Nanobody mutations against a bacterial glutaredoxin-like protein

The target is a bacterial glutaredoxin-like protein of the TM0996/MTH895 family.

Target sequence: MEIKVLGTGCNNCKKTKAVVADAIKELGLDVAVTEVQDIPSIMAYGVMSTPAIVIDEKVVSTGRVPAKSQVIQMIRQAS

Starting nanobody, numbered sequentially rather than by an antibody scheme: QVQLVESGGGLVQPGGSLRLSCAASGFTIRDYLLIWVRQAPGKGPEWIAYIYRGEVYIRDDSTKGRFTISRDNAKNTLYLQMTSLKPEDTALYYCARLQSGDEFRFYRGPGTQVTVSS

All structures and binding outcomes here are predictions from a modeled interface, and none is measured.

1. What happens when the binder's Phe104 is mutated to Val? In the starting design, the first parent, this CDR3 ring rests against target Met43, Met48, Ser49 and Thr50. Result: The mutation is predicted to be strongly deleterious, and the parent stays. No reliable bound arrangement emerges, so there are no new contacts to read. In this sequence, valine may be too small to replace the packing that the ring supplies.

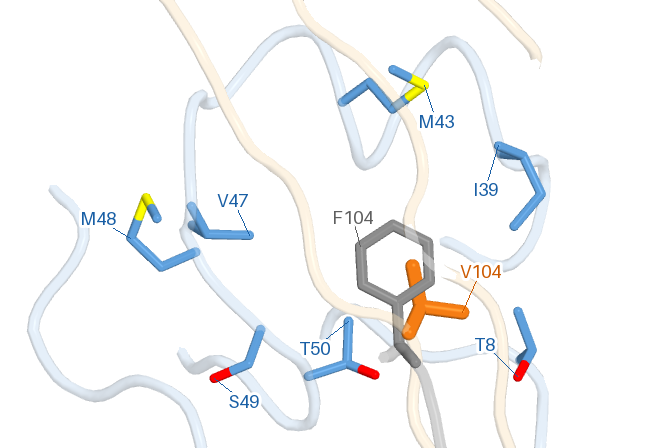
Phe104 to Val, with the old side chain gray, the new one orange, and target Thr8, Ile39, Met43, Met48, Ser49 and Thr50 blue. The close-ups each come from a single predicted structure, whose polar contacts are dashed; the text follows the consensus of the predictions, so the two can differ.

2. How does Phe104 to Trp fare, with a larger ring facing the same target residues? Result: The predicted effect is negative, so phenylalanine remains. Trp104 touches target Ile42, Met43 and Thr50 but gives up Met48 and Ser49. Binder Glu103 gains a hydrogen bond to target Asn12, while binder Trp47 loses target Met48. The bulkier indole probably shifts the binder away from the Met48 loop.

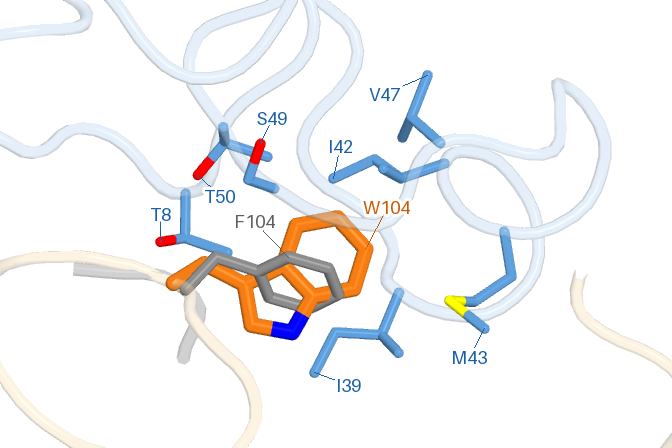
Phe104 to Trp beside target Ile42, Met43, Ser49 and Thr50.

3. What does Gly101 to Glu do at a CDR3 position with no steady target contact? Result: The mutation is computed to be favorable, and this variant becomes the parent. Glu101 lies against target Ile39, and its backbone hydrogen bonds to target Thr8. Binder Ile35 also reaches target Met48. Replacing a flexible glycine may steady the loop, while the carbon stem of glutamate offers the isoleucine a surface to pack against.

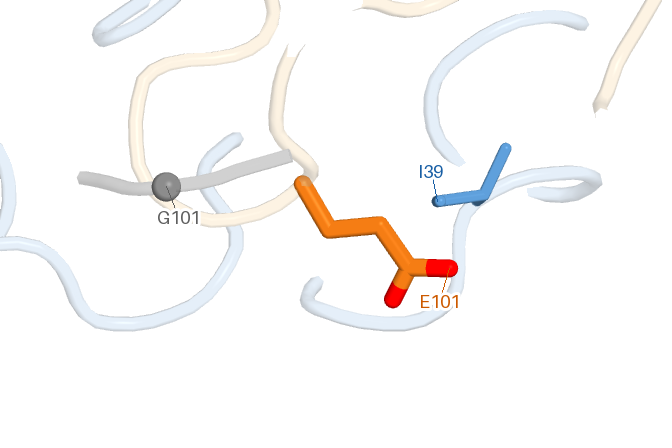
Gly101 to Glu near target Ile39, with the old binder laid onto the new pose.

4. What follows from Glu101 to Arg, which reverses the charge of the residue touching target Ile39 and Thr8? Result: This step is predicted to be deleterious, and Glu101 is retained. Arg101 keeps the backbone hydrogen bond to Thr8 but loses Ile39, and binder Asp102 loses its own backbone bond to Thr8. The longer, positive side chain appears to seat this stretch of CDR3 less well, though the contacts do not show that charge is the cause.

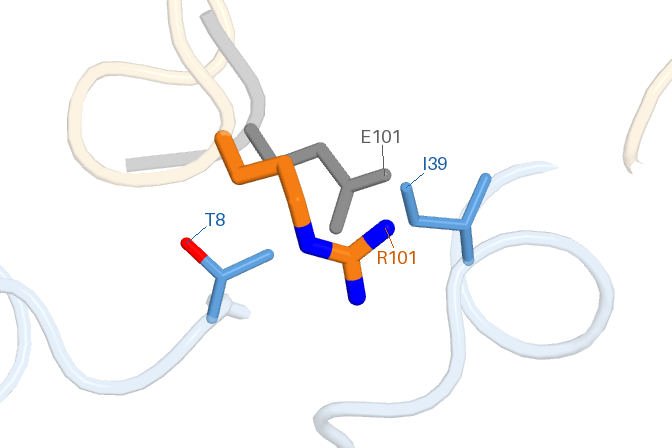
Glu101 to Arg with target Thr8 and Ile39.

5. What is the effect of Tyr50 to Gly, where the CDR2 tyrosine leans on target Met43? Result: The predicted effect is strongly negative, and the parent is unchanged. The binder cannot be placed on the target with confidence. Aromatic rings pack well against the polarizable sulfur of methionine, and removing the side chain likely leaves a hollow beside the target helix.

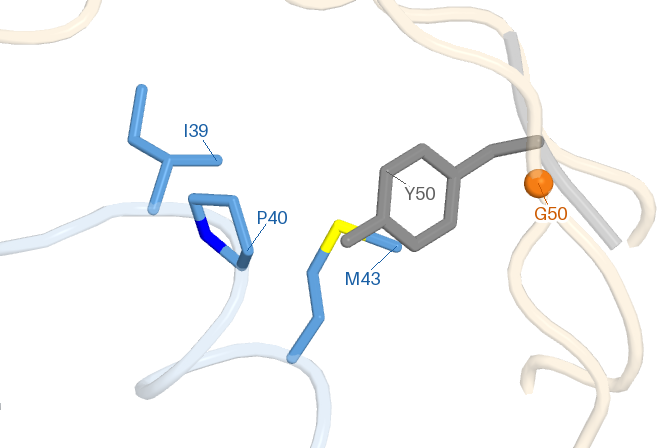
Tyr50 to Gly facing target Ile39, Pro40 and Met43.

6. How does Phe104 to Val fare in the current parent? Here the ring touches target Ile39, Ile42, Met43, Met48, Ser49 and Thr50. Result: It is predicted to be beneficial and is carried forward. Val104 packs against Ser49 and Thr50, and its backbone hydrogen bonds with Thr50, including to that residue's backbone. Binder Glu103 gains a backbone bond to target Thr8 and binder Phe106 reaches target Met43, while binder Ile35 loses target Met48. The smaller side chain may let the main chains approach each other. Only Glu101 separates this variant from that of step 1, so the value of valine evidently depends on the surrounding loop.

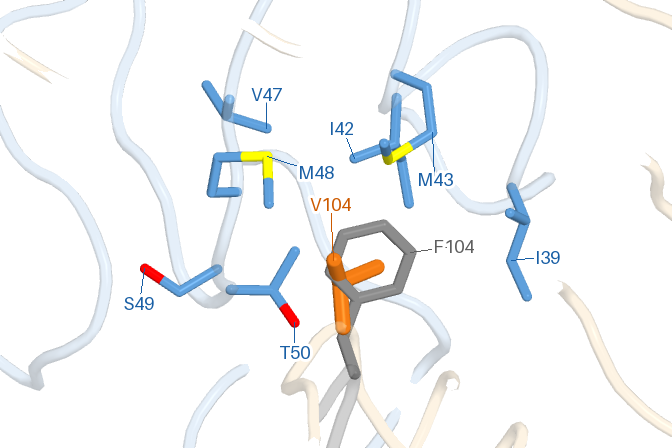
Phe104 to Val among target Ile39, Ile42, Met43, Met48, Ser49 and Thr50.

7. What comes of pairing Leu34 to Thr in CDR1 with Ile58 to Tyr in CDR2? Neither old residue has a lasting contact with the target. Result: The pair is computed to be favorable, and both mutations enter the parent. Neither new residue makes a steady contact, so the contacts do not explain the gain, and it cannot be assigned to either mutation alone.

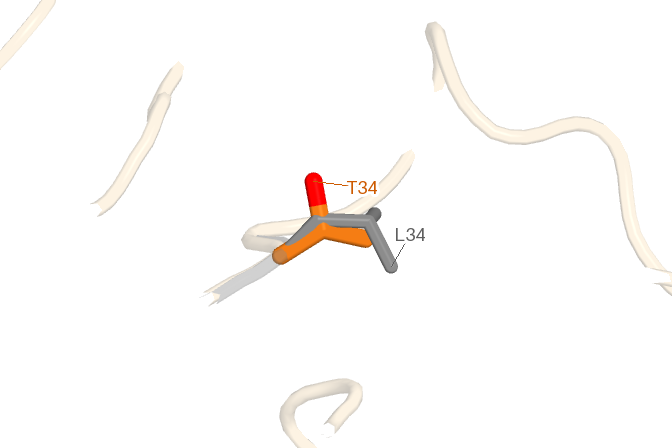
Leu34 to Thr, with no target residue close enough to draw.

8. What does Val104 to Gln do? In this parent, the valine fits against target Met48, Ser49 and Thr50 and bonds to Thr50 through its backbone. Result: The mutation is computed to be highly unfavorable and is dropped. The modeled complex is too uncertain to interpret. A longer, polar side chain probably suits this snug site poorly, since burying an amide is costly unless it finds hydrogen bond partners.

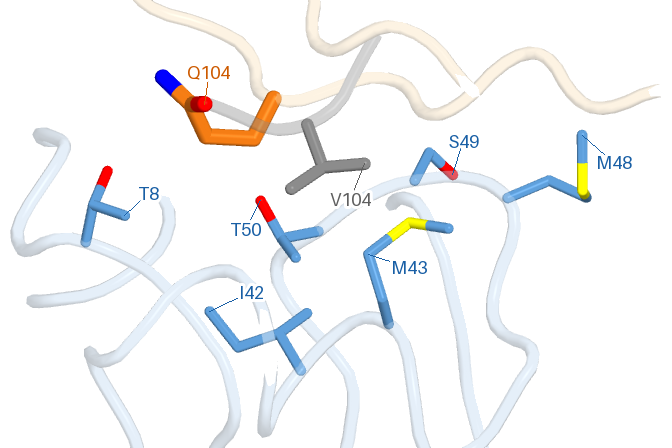
Val104 to Gln near target Ile42, Met43, Met48, Ser49 and Thr50.

9. How does the design respond to Leu33 to Val, at a CDR1 residue that only grazes target Ile39? Result: The predicted effect is negative, and Leu33 stays. Val33 has no steady contact with the target. The shorter side chain may fall short of Ile39 or support nearby binder residues less well, though so faint a contact is a thin explanation.

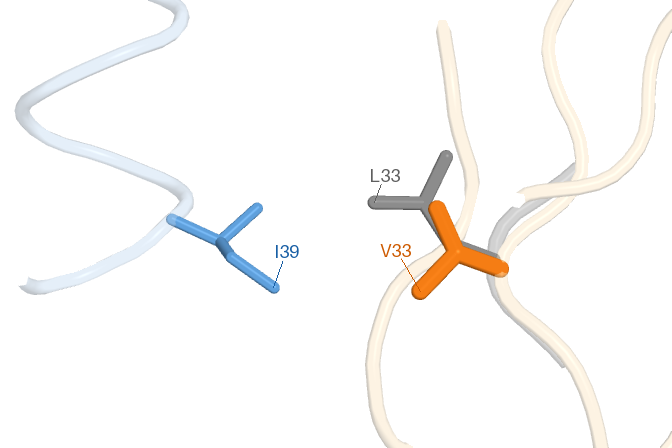
Leu33 to Val beside target Ile39.

10. What happens with Arg59 to Lys, where the CDR2 arginine lightly brushes target Gly46? Result: The mutation is predicted to be neutral, and the parent keeps arginine. Lys59 makes the same marginal contact, which suggests that the guanidinium group has no special role at this edge of the interface.

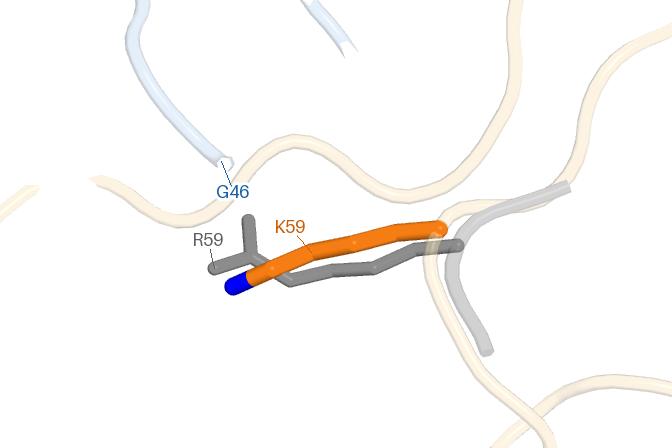
Arg59 to Lys beside target Gly46.

11. What is the joint effect of Tyr50 to Leu and Phe106 to Val? Tyr50 contacts target Met43, and Phe106 in CDR3 contacts target Met43 and Met48. Result: Together they are predicted to be strongly deleterious, and neither is kept. Leu50 touches target Pro40 instead, Val106 touches target Met43 and Gly46, and binder Val104 gains target Ile39 and Ile42. Meanwhile, target Met48 loses binder Val37, Pro45 and Trp47 as well as position 106. Undoing this hydrophobic enclosure is the likely cost, though the share of each mutation is unknown.

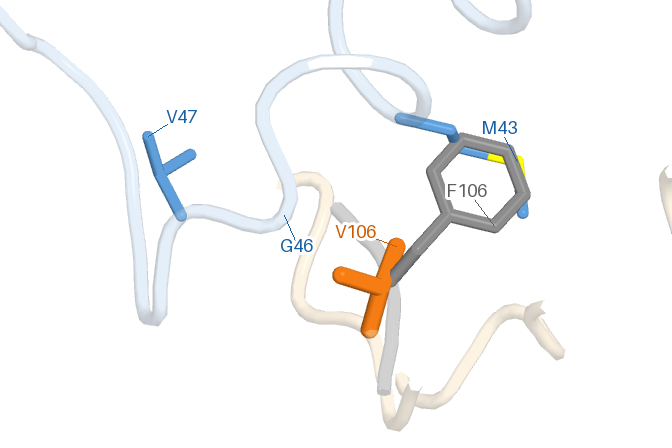
Phe106 to Val near target Met43, Gly46 and Val47, with the old binder laid onto the new pose.

12. What about Tyr50 to Trp, which enlarges the ring lying against target Met43? Result: This step is computed to be unfavorable, so tyrosine remains. Trp50 holds Met43 and adds target Pro40, but binder Tyr52 loses target Ile39 and Pro40, and binder Glu101 also loses Ile39. The indole seems to win its extra contact by crowding its neighbors off the helix.

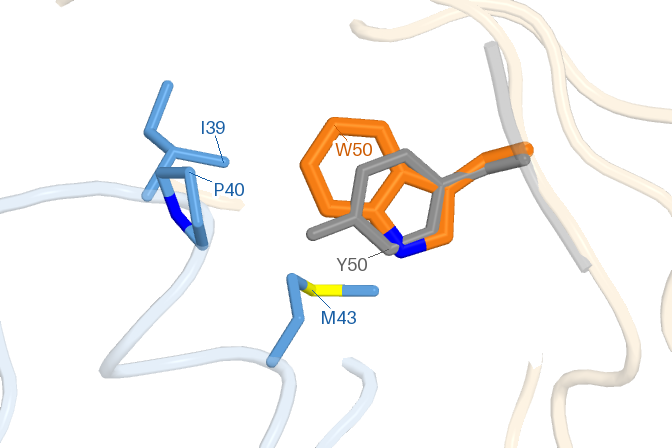
Tyr50 to Trp facing target Ile39, Pro40 and Met43.

13. How does Arg59 to His fare, given the arginine's glancing contact with target Gly46? Result: The predicted effect is negligible, and the parent stands. His59 skims Gly46 just as arginine and lysine do. Because histidine is shorter and mostly uncharged, neither length nor a full positive charge appears to matter much here.

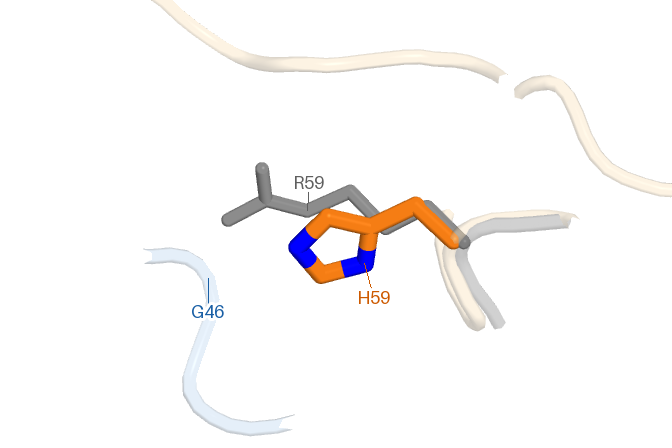
Arg59 to His beside target Gly46.

14. What follows from Tyr52 to Met together with Asp102 to Trp? Tyr52 in CDR2 covers target Ile39 and Pro40, and the backbone of Asp102 in CDR3 hydrogen bonds to target Thr8. Result: The pair is predicted to be deleterious and is set aside. Both new residues preserve those contacts, but binder Glu101 loses target Ile39. Flexible methionine may cover the proline less well than a flat ring, or tryptophan may disturb CDR3. This step cannot separate the two.

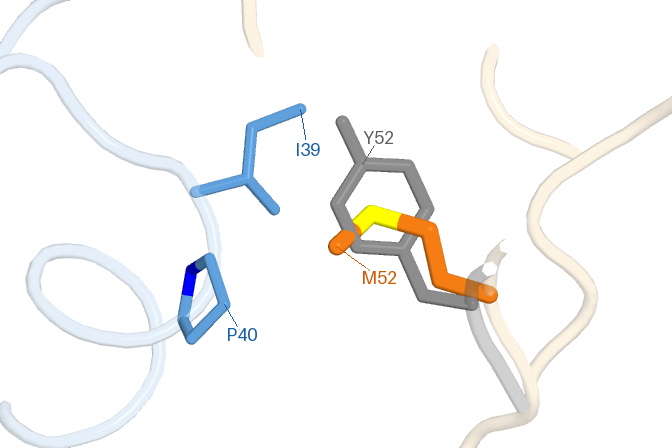
Tyr52 to Met with target Ile39 and Pro40.

15. What does Gln99 to Leu do at a CDR3 position that makes no consistent target contact? Result: It is predicted to be neutral, and Gln99 is retained. Leu99 has no steady contact either, so its added hydrophobic surface presumably finds nothing on the target to cover.

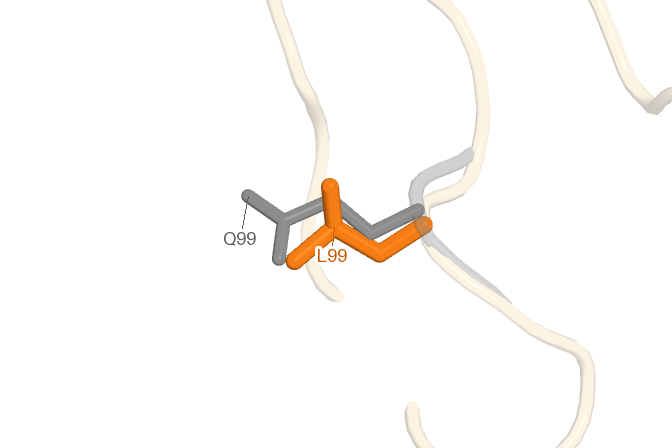
Gln99 to Leu, with no target residue near enough to show.

16. How do Tyr50 to Trp and Phe106 to Val behave together? Both old rings touch target Met43, and Phe106 also touches target Met48. Result: The predicted effect is strongly negative, and the parent stays. No dependable binding pose is found. Trp50 alone is less damaging in step 12, which suggests that losing the Phe106 ring adds to the harm, at least in this pairing.

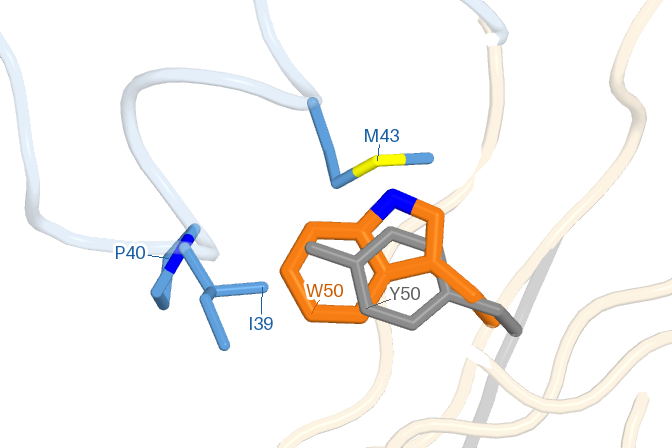
Tyr50 to Trp near target Ile39, Pro40 and Met43.

17. What comes of Glu103 to Asp combined with Val104 to Leu? The Glu103 backbone bonds to target Thr8, while Val104 sits against target Met48, Ser49 and Thr50, with backbone bonding to Thr50. Result: The combination is computed to be unfavorable and is not kept. Leu104 retains the packing but loses the hydrogen bonding, and the Asp103 backbone bonds to Thr50 instead of Thr8. Binder Pro45 loses target Met48, and binder Phe106 loses target Met43. The longer leucine may hold the main chains apart, although aspartate could also shift the loop.

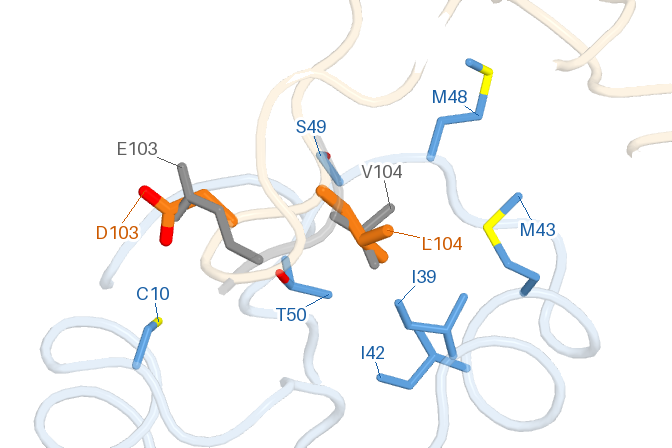
Val104 to Leu and Glu103 to Asp among target Cys10, Met43, Met48, Ser49 and Thr50.

18. What is the effect of Tyr50 to Phe, which removes the hydroxyl from the ring touching target Met43? Result: The mutation is predicted to be neutral, and the parent keeps tyrosine. Phe50 contacts Met43 and also target Pro40. Set beside glycine and tryptophan, this suggests that a six-membered ring is the right size and that the hydroxyl adds little.

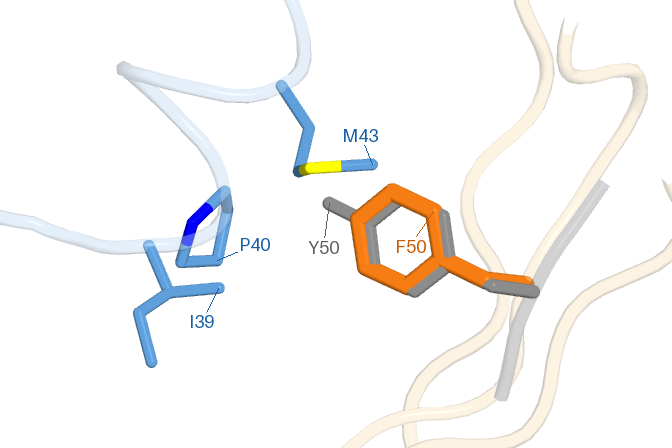
Tyr50 to Phe facing target Ile39, Pro40 and Met43.

19. What happens when Tyr52 to Met is paired with Glu103 to Leu? Tyr52 rests on target Ile39 and Pro40, and Glu103 makes a backbone hydrogen bond to target Thr8. Result: The pair is computed to be highly unfavorable, and the parent is unchanged. Met52 keeps the tyrosine's partners, while Leu103 loses the Thr8 bond and touches target Cys10. The drop is larger than in step 14, which also has Met52. Leucine may therefore be drawing CDR3 out of position, though neither mutation is tested alone.

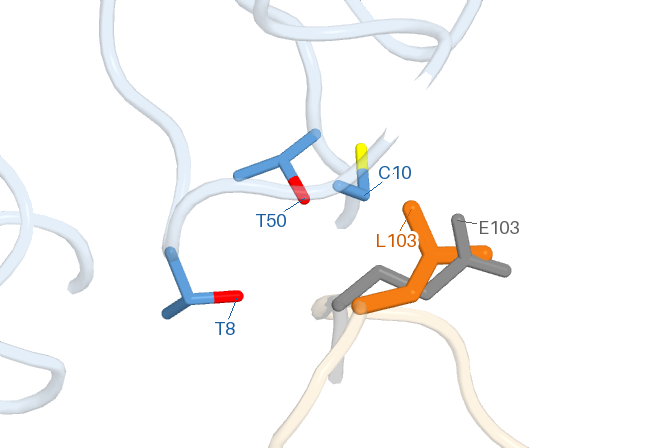
Glu103 to Leu near target Thr8, Cys10 and Thr50.

The best design overall is the parent made in step 7, which carries Leu34 to Thr, Ile58 to Tyr, Gly101 to Glu and Phe104 to Val. Its modeled interface is confident, and it is predicted to bind far better than the start.

Final sequence: QVQLVESGGGLVQPGGSLRLSCAASGFTIRDYLTIWVRQAPGKGPEWIAYIYRGEVYYRDDSTKGRFTISRDNAKNTLYLQMTSLKPEDTALYYCARLQSEDEVRFYRGPGTQVTVSS

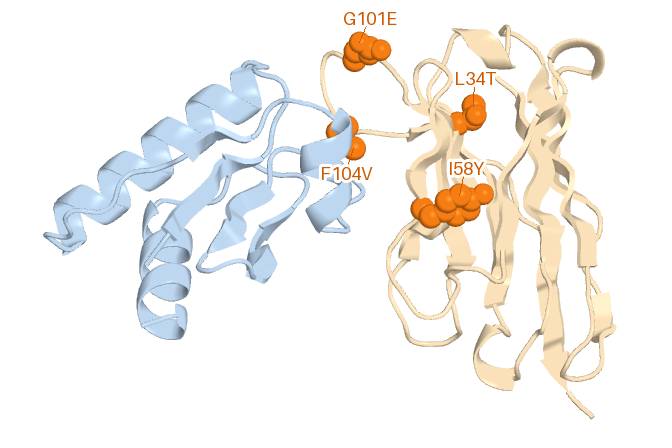
The whole final complex, with the target pale blue, the binder pale orange and the side chains that differ from the start as orange spheres.

What does this target want from a binder? The predictions favor hydrophobic and aromatic cover for its Met43 and Met48. Binder Val37, Pro45, Trp47 and Phe106 surround Met48, while Trp47, Tyr50 and Phe106 meet Met43, with Trp47 also hydrogen bonding to its backbone. Position 50 does best with Tyr or Phe. Along the same target helix, Ile39 is covered by binder Tyr52 and Glu101, and Pro40 by binder Tyr52 and Tyr57.

The predictions also favor a CDR3 whose backbone can reach target Thr8, through Asp102 and Glu103, and target Thr50, through position 104. A compact valine serves well there, with Glu rather than Gly at 101. Thr34 and Tyr58 help as a pair for reasons the contacts do not reveal, and binder positions 59 and 99 tolerate the substitutions tried.

The predictions disfavor Gly or Trp at binder position 50, Arg at 101, Gln or Trp at 104, and Val at 33. Replacing the rings at 52 and 106, or changing Asp102 or Glu103, also looks risky, though that evidence comes only from paired mutations.